# Antibody Fv variants against a bacterial YbhB/YbcL family protein

The target was a bacterial Raf kinase inhibitor-like protein of the YbhB/YbcL family.

Target sequence: MTISSPAFQHNQSIPPKYTCDGANINPPLTISDVPEDGKSLVLIHDDPDAPVGLWIHWLLWNIDPKTTEIPENSIPKGAVEGTTSWKRTGYGGPCPPDGQHRYFFKLYTLDTKLDLPASTEKDELETAMKDSILAKAELIGLYKRR

Starting Fv, numbered sequentially along each chain: VH: QVQLQESGPGLVKPSETLSLTCTVSGFSIGGNFDHWVRQAPGKGLEWLGVIYGEDVTYYNTPFTSRLTISVDTSKNQFSLKLSSVTAADTAVYYCARAVSETGVHWGQGTLVTVSS VL: EIVLTQSPDFQSVTPKEKVTITCRASQSVSSYLHWYQQKPDQSPKLLIKHATELLSGIPSRFSGSGSGTDFTLTINSLEAEDAATYYCQQANNLPHTFGQGTKLEIK

The two are predicted to dock like this:
Amino acid sequence: MTISSPAFQHNQSIPPKYTCDGANINPPLTISDVPEDGKSLVLIHDDPDAPVGLWIHWLLWNIDPKTTEIPENSIPKGAVEGTTSWKRTGYGGPCPPDGQHRYFFKLYTLDTKLDLPASTEKDELETAMKDSILAKAELIGLYKRR
Amino acid sequence: QVQLQESGPGLVKPSETLSLTCTVSGFSIGGNFDHWVRQAPGKGLEWLGVIYGEDVTYYNTPFTSRLTISVDTSKNQFSLKLSSVTAADTAVYYCARAVSETGVHWGQGTLVTVSS
Amino acid sequence: EIVLTQSPDFQSVTPKEKVTITCRASQSVSSYLHWYQQKPDQSPKLLIKHATELLSGIPSRFSGSGSGTDFTLTINSLEAEDAATYYCQQANNLPHTFGQGTKLEIK
Repeated sequence: MTISSPAFQHNQSIPPKYTCDGANINPPLTISDVPEDGKSLVLIHDDPDAPVGLWIHWLLWNIDPKTTEIPENSIPKGAVEGTTSWKRTGYGGPCPPDGQHRYFFKLYTLDTKLDLPASTEKDELETAMKDSILAKAELIGLYKRR
Repeated sequence: QVQLQESGPGLVKPSETLSLTCTVSGFSIGGNFDHWVRQAPGKGLEWLGVIYGEDVTYYNTPFTSRLTISVDTSKNQFSLKLSSVTAADTAVYYCARAVSETGVHWGQGTLVTVSS
Repeated sequence: EIVLTQSPDFQSVTPKEKVTITCRASQSVSSYLHWYQQKPDQSPKLLIKHATELLSGIPSRFSGSGSGTDFTLTINSLEAEDAATYYCQQANNLPHTFGQGTKLEIK
């Protein structure tokens, strides 16, 4: 299973458009080689390099396992957005207070769907996923404030 | 060089609001993780809360109803307000800024005594 | 809330000896565990971030190890100036939490 973006290469800079320095919308994402027995996908977008600790930028679950593309500024059909470290649902783009940070787009294939409300945060989501993960993939983008 | 300095009254009466300001030099307040931590005399460190930007705040659970952290970007300051204080709120109060590459920068601390 | 438990609470130590301080988290904090030193009447000073990363200007006799729930701060050859209280802090989850502290004194 792979996750990529037509907007930036793995381990390369995220365009400002998808960050707090621009339109602050999700980048386009491409998904391939999802396991045939997958029932749903989960996407976790986070920054492990934040000085406060791990910062959650986007949470999505119940993504249709046949999804191959997520257009910019969009939510996959049927997906639920959870509550991020910004204390709201929806995508929050890279916004490092200092230095260059790594921003992860972590994709998981689950053998089930999840019955979780939009108020769900990272810890509860990860607990619900724990025994259902069939596959994992990641895309890393870099960003430094301009 | 980032530097932080706490300021405010050293004595506060019970039931009143404790109010402190941290002045930061060397960096803009916006886009930083700015913390308040306290230490009661002879006790350990207690994390109070953090503000990011001007409006994203997290408070330690015992303080969620009494604590407000705010920012004044025009003055490079962030502030603490703790309402309904008691003697248990007597402590040295520290402000701190977390920086990814250089770690955490601390103010020198200010003692606040809650007494009649 | 993640509870951090340090051991020991207090230790009287001899210069030149190896000292270890442990920190146990009530749940995994991955590697988001920091170590602070605090001397009397001073602000806390960050020694180690992310369990193992020694800050610039900190003597190499200090080291950190561990991940998940069990962490150790080591002072390989104690110096008199290392007499202080040491705190672990987790930064995996908000709210952040500190351990109760470990006081080192010179014999």

Every structure and every effect on binding described here was predicted by computation, and none was measured.

## Round 1: VH Phe33His

VH Phe33, in CDR-H1, lay against a hydrophobic cluster formed by the target's Pro51, Val52, Trp55 and Pro97. Replacing it with histidine was predicted to impair binding, and the starting design remained the parent. The variant could not be placed reliably on the target, so its contacts were uncertain. A smaller, more polar ring probably suited this nonpolar patch less well.

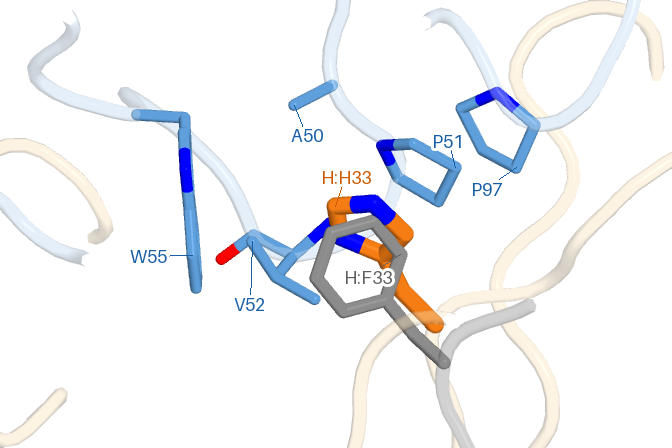
VH Phe33His, with the old side chain in gray, the new one in orange, and target Ala50, Pro51, Val52, Trp55 and Pro97 in blue. Each close-up shows one of several predicted models, with close polar atoms joined by dashes; the description keeps to bonds found in a majority of the models.

## Round 2: VH Asn32Val

The neighboring VH Asn32 only grazed target Pro97. With valine there, the design came out behind in the prediction and was set aside. No dependable binding geometry emerged, and so faint an original contact did not explain the loss. The β-branched valine may have disturbed the loop that presents VH Phe33.

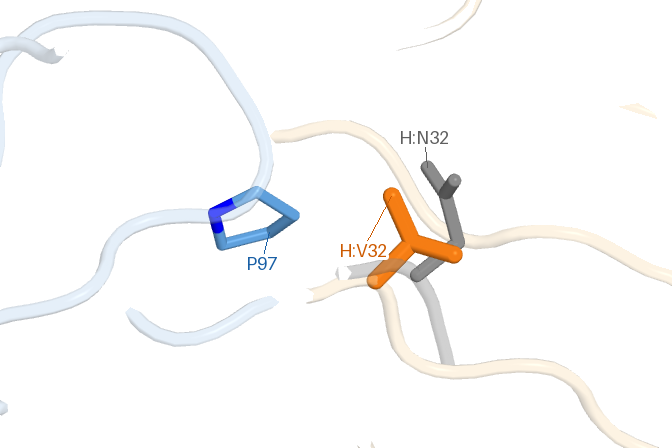
VH Asn32Val beside target Pro97.

## Round 3: VH Tyr58Leu

In CDR-H2, VH Tyr58 rested on target Trp55, Ser85 and Lys87 and hydrogen-bonded to the Ser85 backbone. The mutation to leucine was predicted to be severely damaging, and the parent stayed unchanged. The modelled complex was too uncertain to show new contacts. Leucine has neither a flat ring nor a hydroxyl, so it likely gave up both the broad packing and the hydrogen bond.

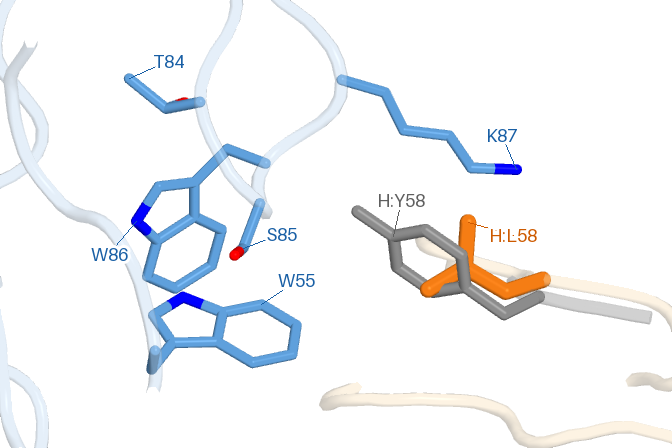
VH Tyr58Leu, overlaid on the parent's pose, with target Trp55, Thr84, Ser85, Trp86 and Lys87.

## Round 4: VH Tyr52Leu

Leucine next replaced VH Tyr52, which contacted target Trp55 and Trp86 and made a hydrogen bond to the backbone of target Cys95. This was expected to hurt binding badly and was not kept. The Fv no longer had a well-defined position on the target. A short aliphatic side chain was presumably a poor substitute for a ring that could meet two tryptophans while carrying a polar group toward the backbone.

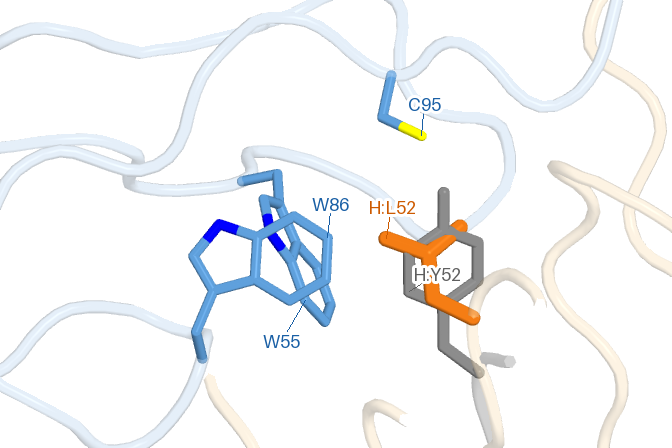
VH Tyr52Leu with target Trp55, Trp86 and Cys95.

## Round 5: VH Ala98Ser

VH Ala98, in CDR-H3, sat against target Pro51. Serine at this position was predicted to boost binding greatly, and the variant became the parent.

The serine still touched Pro51, while a backbone-to-backbone hydrogen bond appeared elsewhere, between VL Ala91 and target Gly53. The serine's own contacts did not account for so large a gain. Its hydroxyl may have steadied CDR-H3 and helped the two domains settle together on the target.

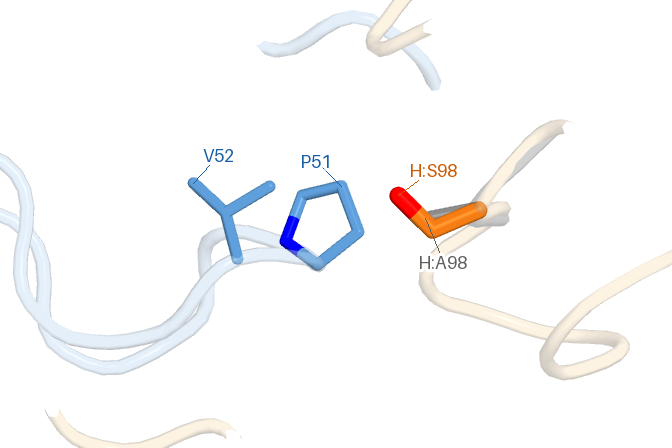
VH Ala98Ser near target Pro51 and Val52.

## Round 6: VL Asn92Leu

In CDR-L3, VL Asn92 made only glancing contact with target Val52, Gly53 and Leu54. The change to leucine was predicted to improve binding and was carried forward alongside VH Ser98.

The backbone of VL Leu92 hydrogen-bonded to that of target Leu54, and VL Leu94 came to rest on target Val52. Neither contact used the new side chain, which suggested that the benefit came from a shift in how the loop sat.

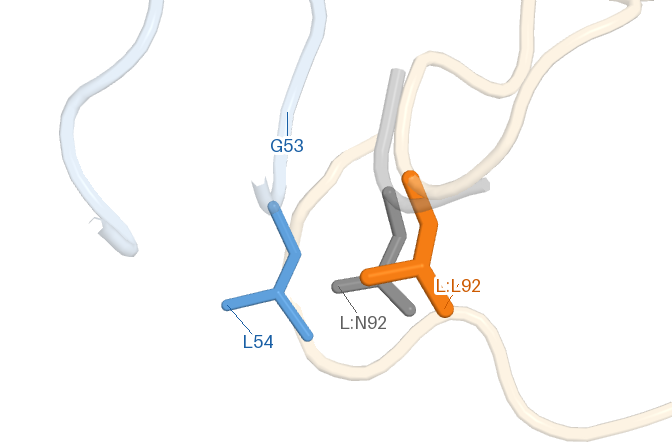
VL Asn92Leu alongside target Gly53 and Leu54.

## Round 7: VH Tyr52Trp

VH Tyr52, still against target Trp55 and Trp86 and bonded to the Cys95 backbone, was changed to tryptophan. The variant came out far behind the parent in the prediction and was dropped. Its placement on the target was unreliable. Taken with the leucine result, this implied that hydrophobicity or aromaticity alone was insufficient, and that the site probably depended on tyrosine's particular size and hydroxyl position.

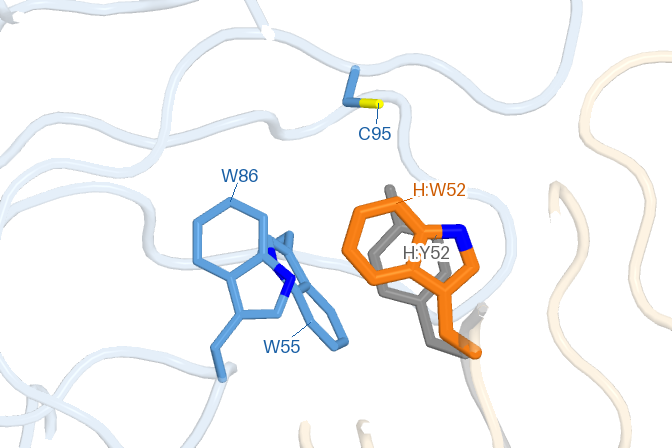
VH Tyr52Trp with target Trp55, Trp86 and Cys95.

## Round 8: VL Tyr32Asp

VL Tyr32, in CDR-L1, hydrogen-bonded to the backbone of target Pro48 and lay over target Gly53. Aspartate here was predicted to diminish binding sharply, so tyrosine was retained.

The aspartate made no consistent contact with the target. The losses also spread: VH Ser98 left target Pro51, VL Leu94 left target Val52, and VH Ser100 lost its hydrogen bond to the backbone of target Asp49. A short carboxylate probably could neither span the gap nor replace tyrosine as a donor to a backbone carbonyl.

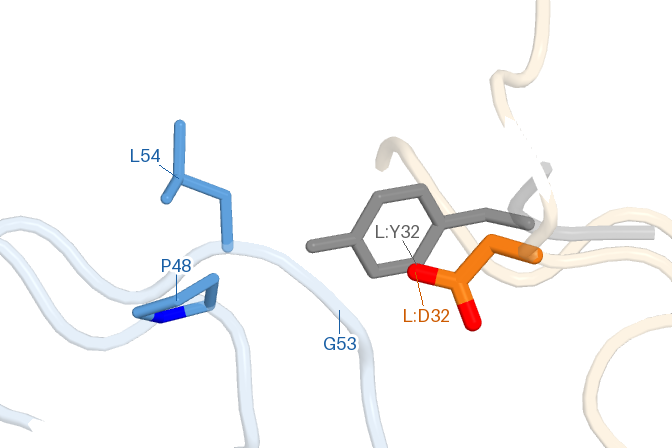
VL Tyr32Asp with target Pro48, Gly53 and Leu54.

## Round 9: VH Phe33Leu

This round put leucine in place of VH Phe33, whose ring touched target Pro51, Val52, Trp55 and Pro97. The mutation was predicted to be highly damaging and was discarded. No trustworthy arrangement of the complex was obtained. Histidine had kept a ring and leucine kept hydrophobicity, yet both fell short, so the cluster seemed to need the two properties together.

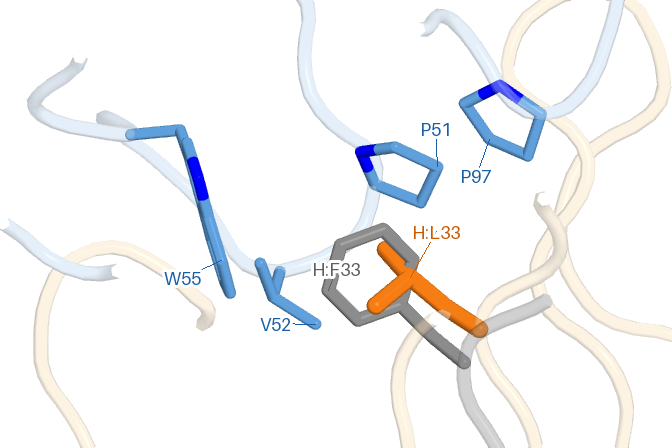
VH Phe33Leu among target Pro51, Val52, Trp55 and Pro97.

## Round 10: VH Thr57Pro

VH Thr57, in CDR-H2, used its backbone to hydrogen-bond with target Lys87. Proline was expected to hurt binding greatly, and the parent stood.

The proline had no stable contact with the target, and the surrounding contacts rearranged. VH Tyr52 traded target Trp55 for Pro97, and VH Val56 lost both target Trp55 and Trp86. VH Asp55 gained packing against target Trp86 and a salt bridge to Arg88, apparently without compensating. Proline restricts the backbone and lacks an amide hydrogen, so it likely distorted the loop.

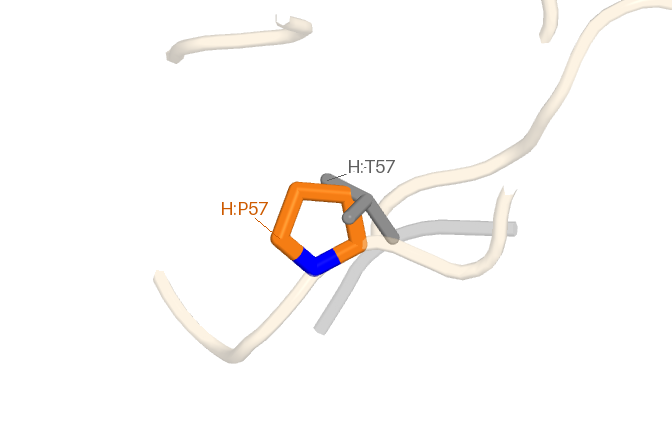
VH Thr57Pro, with no target residue near enough to be drawn.

## Round 11: VH Val99Gly

VH Val99, in CDR-H3, leaned against target Asp98. Trimming it to glycine was predicted to be advantageous, and this variant became the new parent.

The glycine only brushed target Pro51 and Asp98, and VH Ser98 lost its contact with Pro51. However, VH Thr102 now hydrogen-bonded to target Asp98 through both backbone and side chain. Removing a branched hydrophobic group may have given the loop the room and flexibility to offer this carboxylate polar partners.

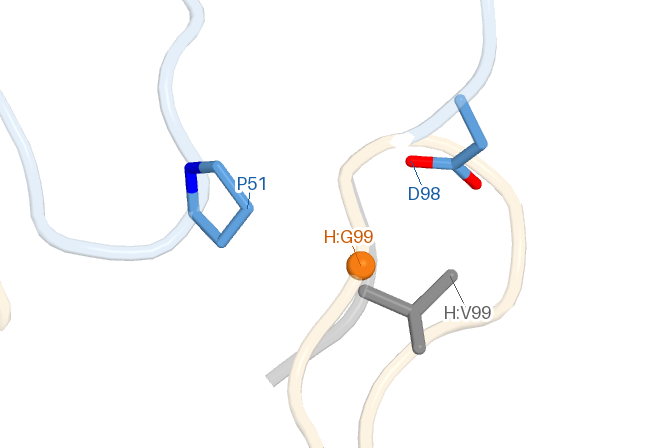
VH Val99Gly near target Pro51 and Asp98.

## Round 12: VL Asn93Lys

VL Asn93, in CDR-L3, had no persistent contact with the target in this parent. Lysine was predicted to be tolerated, leaving binding about the same, and was not adopted. It formed a salt bridge with Asp123 on a target helix, while VH Tyr52 lost its hydrogen bond to target Cys95. These changes may have offset each other, or the charge pair may have been worth little after the cost of shedding water.

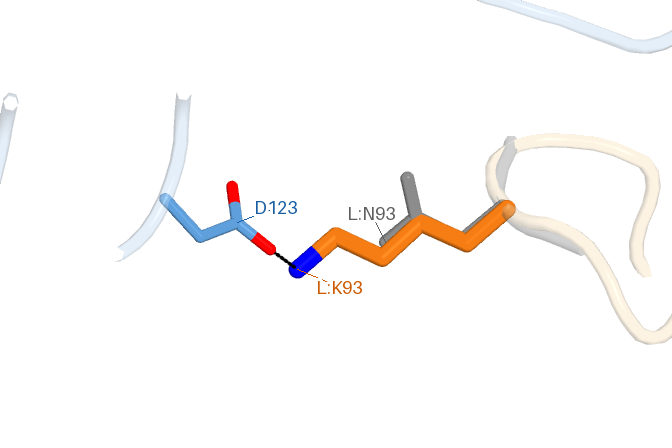
VL Asn93Lys with target Asp123.

## Round 13: VL Leu94Phe

VL Leu94, which touched target Val52, was enlarged to phenylalanine. The variant came out level with the parent in the prediction, so leucine stayed. The ring met the same valine and found no additional partner, suggesting that either hydrophobic side chain could serve in this setting.

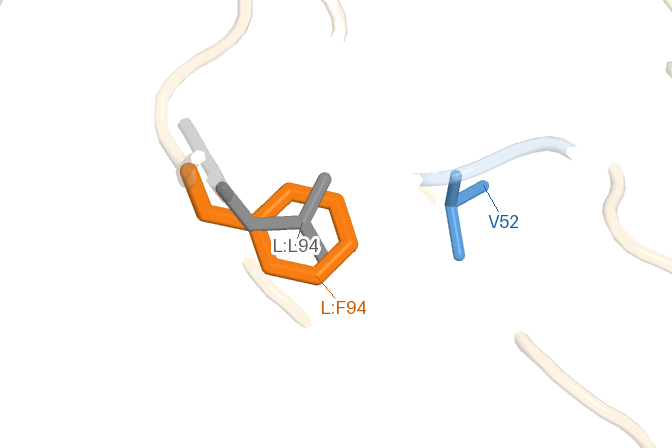
VL Leu94Phe beside target Val52.

## Round 14: VL Ala91Ile + VL Leu92Asn + VL Leu94Phe

Three CDR-L3 residues changed together, with position 92 returning to its starting asparagine. In the parent, VL Ala91 shared a backbone hydrogen bond with target Gly53, VL Leu92 by now only skimmed target Val52, Gly53 and Leu54, and VL Leu94 touched Val52. The combination was expected to help binding, and all three mutations entered the parent.

VL Ile91 packed against target Val52 and Gly53 in place of the hydrogen bond, VL Phe94 kept the Val52 contact, and VL Asn92 had no lasting partner. Elsewhere, VH Tyr52 lost its bond to target Cys95 and VH Val56 left target Trp55. Fuller hydrophobic coverage of Val52 was a plausible reason for the gain. No single mutation could be credited, since VL Leu94Phe alone had been neutral and the other two were not isolated in this parent.

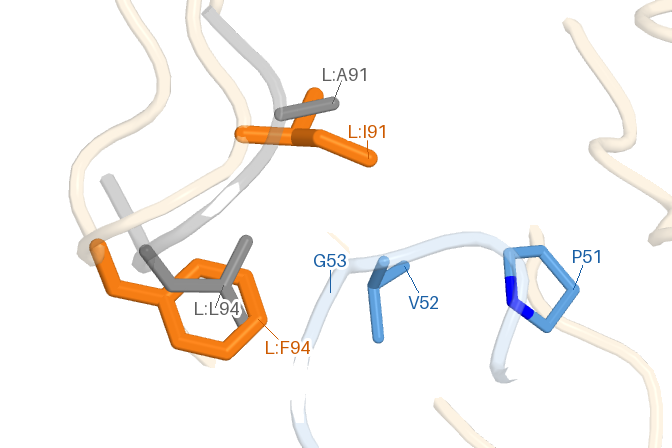
VL Ala91Ile + VL Leu94Phe with target Pro51, Val52 and Gly53.

## Round 15: VL His96Tyr

VL His96, also in CDR-L3, both touched target Val52 and hydrogen-bonded to its backbone. Tyrosine was predicted to impair binding, and histidine was kept.

The tyrosine preserved both interactions and VL Asn93 gained a hydrogen bond to target Asp123, but VL Phe94 lost its hold on Val52. The longer side chain may have crowded its neighbor away from that valine.

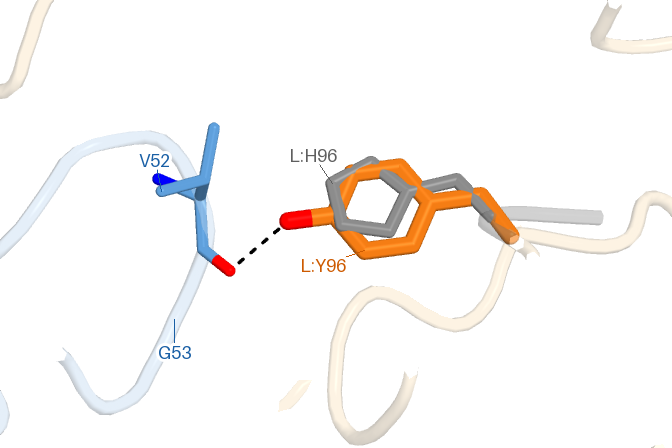
VL His96Tyr next to target Val52 and Gly53.

## Round 16: VH Ser100Thr + VH Glu101Arg + VL Tyr32His

In CDR-H3, VH Ser100 hydrogen-bonded to target Asp98, His101 and the Asp49 backbone, and also lay against His101. VH Glu101 bonded through its backbone to target Asp98 and touched Gly99. VL Tyr32 bonded to the backbone of target Pro48 and covered Gly53 and Leu54. With all three replaced, the variant came out behind in the prediction and was not taken forward.

VH Thr100 still engaged target Asp98 and His101 but lost Asp49. VH Arg101 kept the backbone bond, left target Gly99 and formed no salt bridge, while VL His32 scarcely reached target Pro48. VH Thr102 also lost its side-chain bond to target Asp98. These losses seemed to outweigh a new backbone bond from VH Gly30 to target Arg145 and the restored contacts of VH Tyr52 with target Cys95 and VH Val56 with target Trp55. The share of each mutation remained unknown.

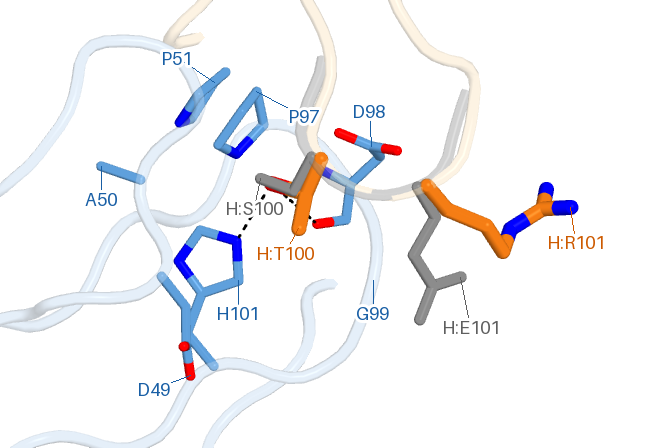
VH Ser100Thr + VH Glu101Arg with nearby target residues, including Asp49, Asp98, Gly99 and His101.

## The best design

The round 14 variant was the best overall and was predicted to bind far better than the start. It carried VH Ala98Ser + VH Val99Gly + VL Ala91Ile + VL Leu94Phe.

Final Fv: VH: QVQLQESGPGLVKPSETLSLTCTVSGFSIGGNFDHWVRQAPGKGLEWLGVIYGEDVTYYNTPFTSRLTISVDTSKNQFSLKLSSVTAADTAVYYCARSGSETGVHWGQGTLVTVSS VL: EIVLTQSPDFQSVTPKEKVTITCRASQSVSSYLHWYQQKPDQSPKLLIKHATELLSGIPSRFSGSGSGTDFTLTINSLEAEDAATYYCQQINNFPHTFGQGTKLEIK

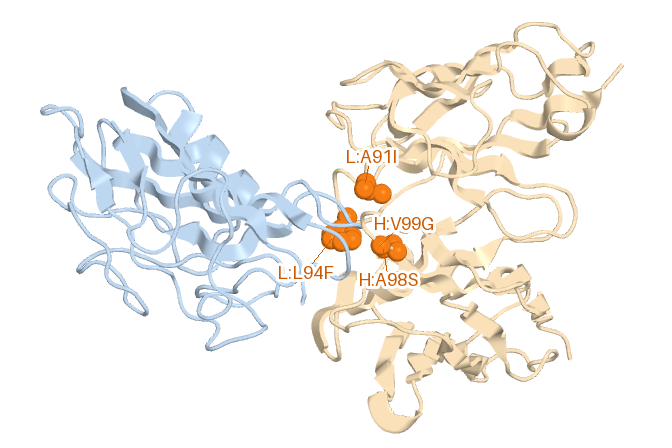
The final complex, with the target in pale blue, the Fv in pale orange, and side chains that differ from the start as orange spheres.

## What the predictions favored

The modelled interface lay mostly on target loops, and the predictions favored specific aromatic side chains against them. VH Phe33 covered the target's Pro51, Val52, Trp55 and Pro97 cluster, VH Tyr52 met target Trp55 and Trp86, and VH Tyr58 and VL Tyr32 combined packing with hydrogen bonds to the target backbone.

In CDR-H3, they favored small or polar residues: serine at VH 98, glycine at VH 99, and a hydrogen-bonding stretch from VH Ser100 to Thr102 facing target Asp98. Around target Val52, they favored hydrophobic VL Ile91 and Phe94, introduced together with VL Asn92, and histidine over tyrosine at VL 96.

The predictions argued against swapping the aromatic anchors for aliphatic, charged or differently sized side chains, and against proline at VH 57 or valine at VH 32. An added salt bridge to target Asp123 brought no predicted gain.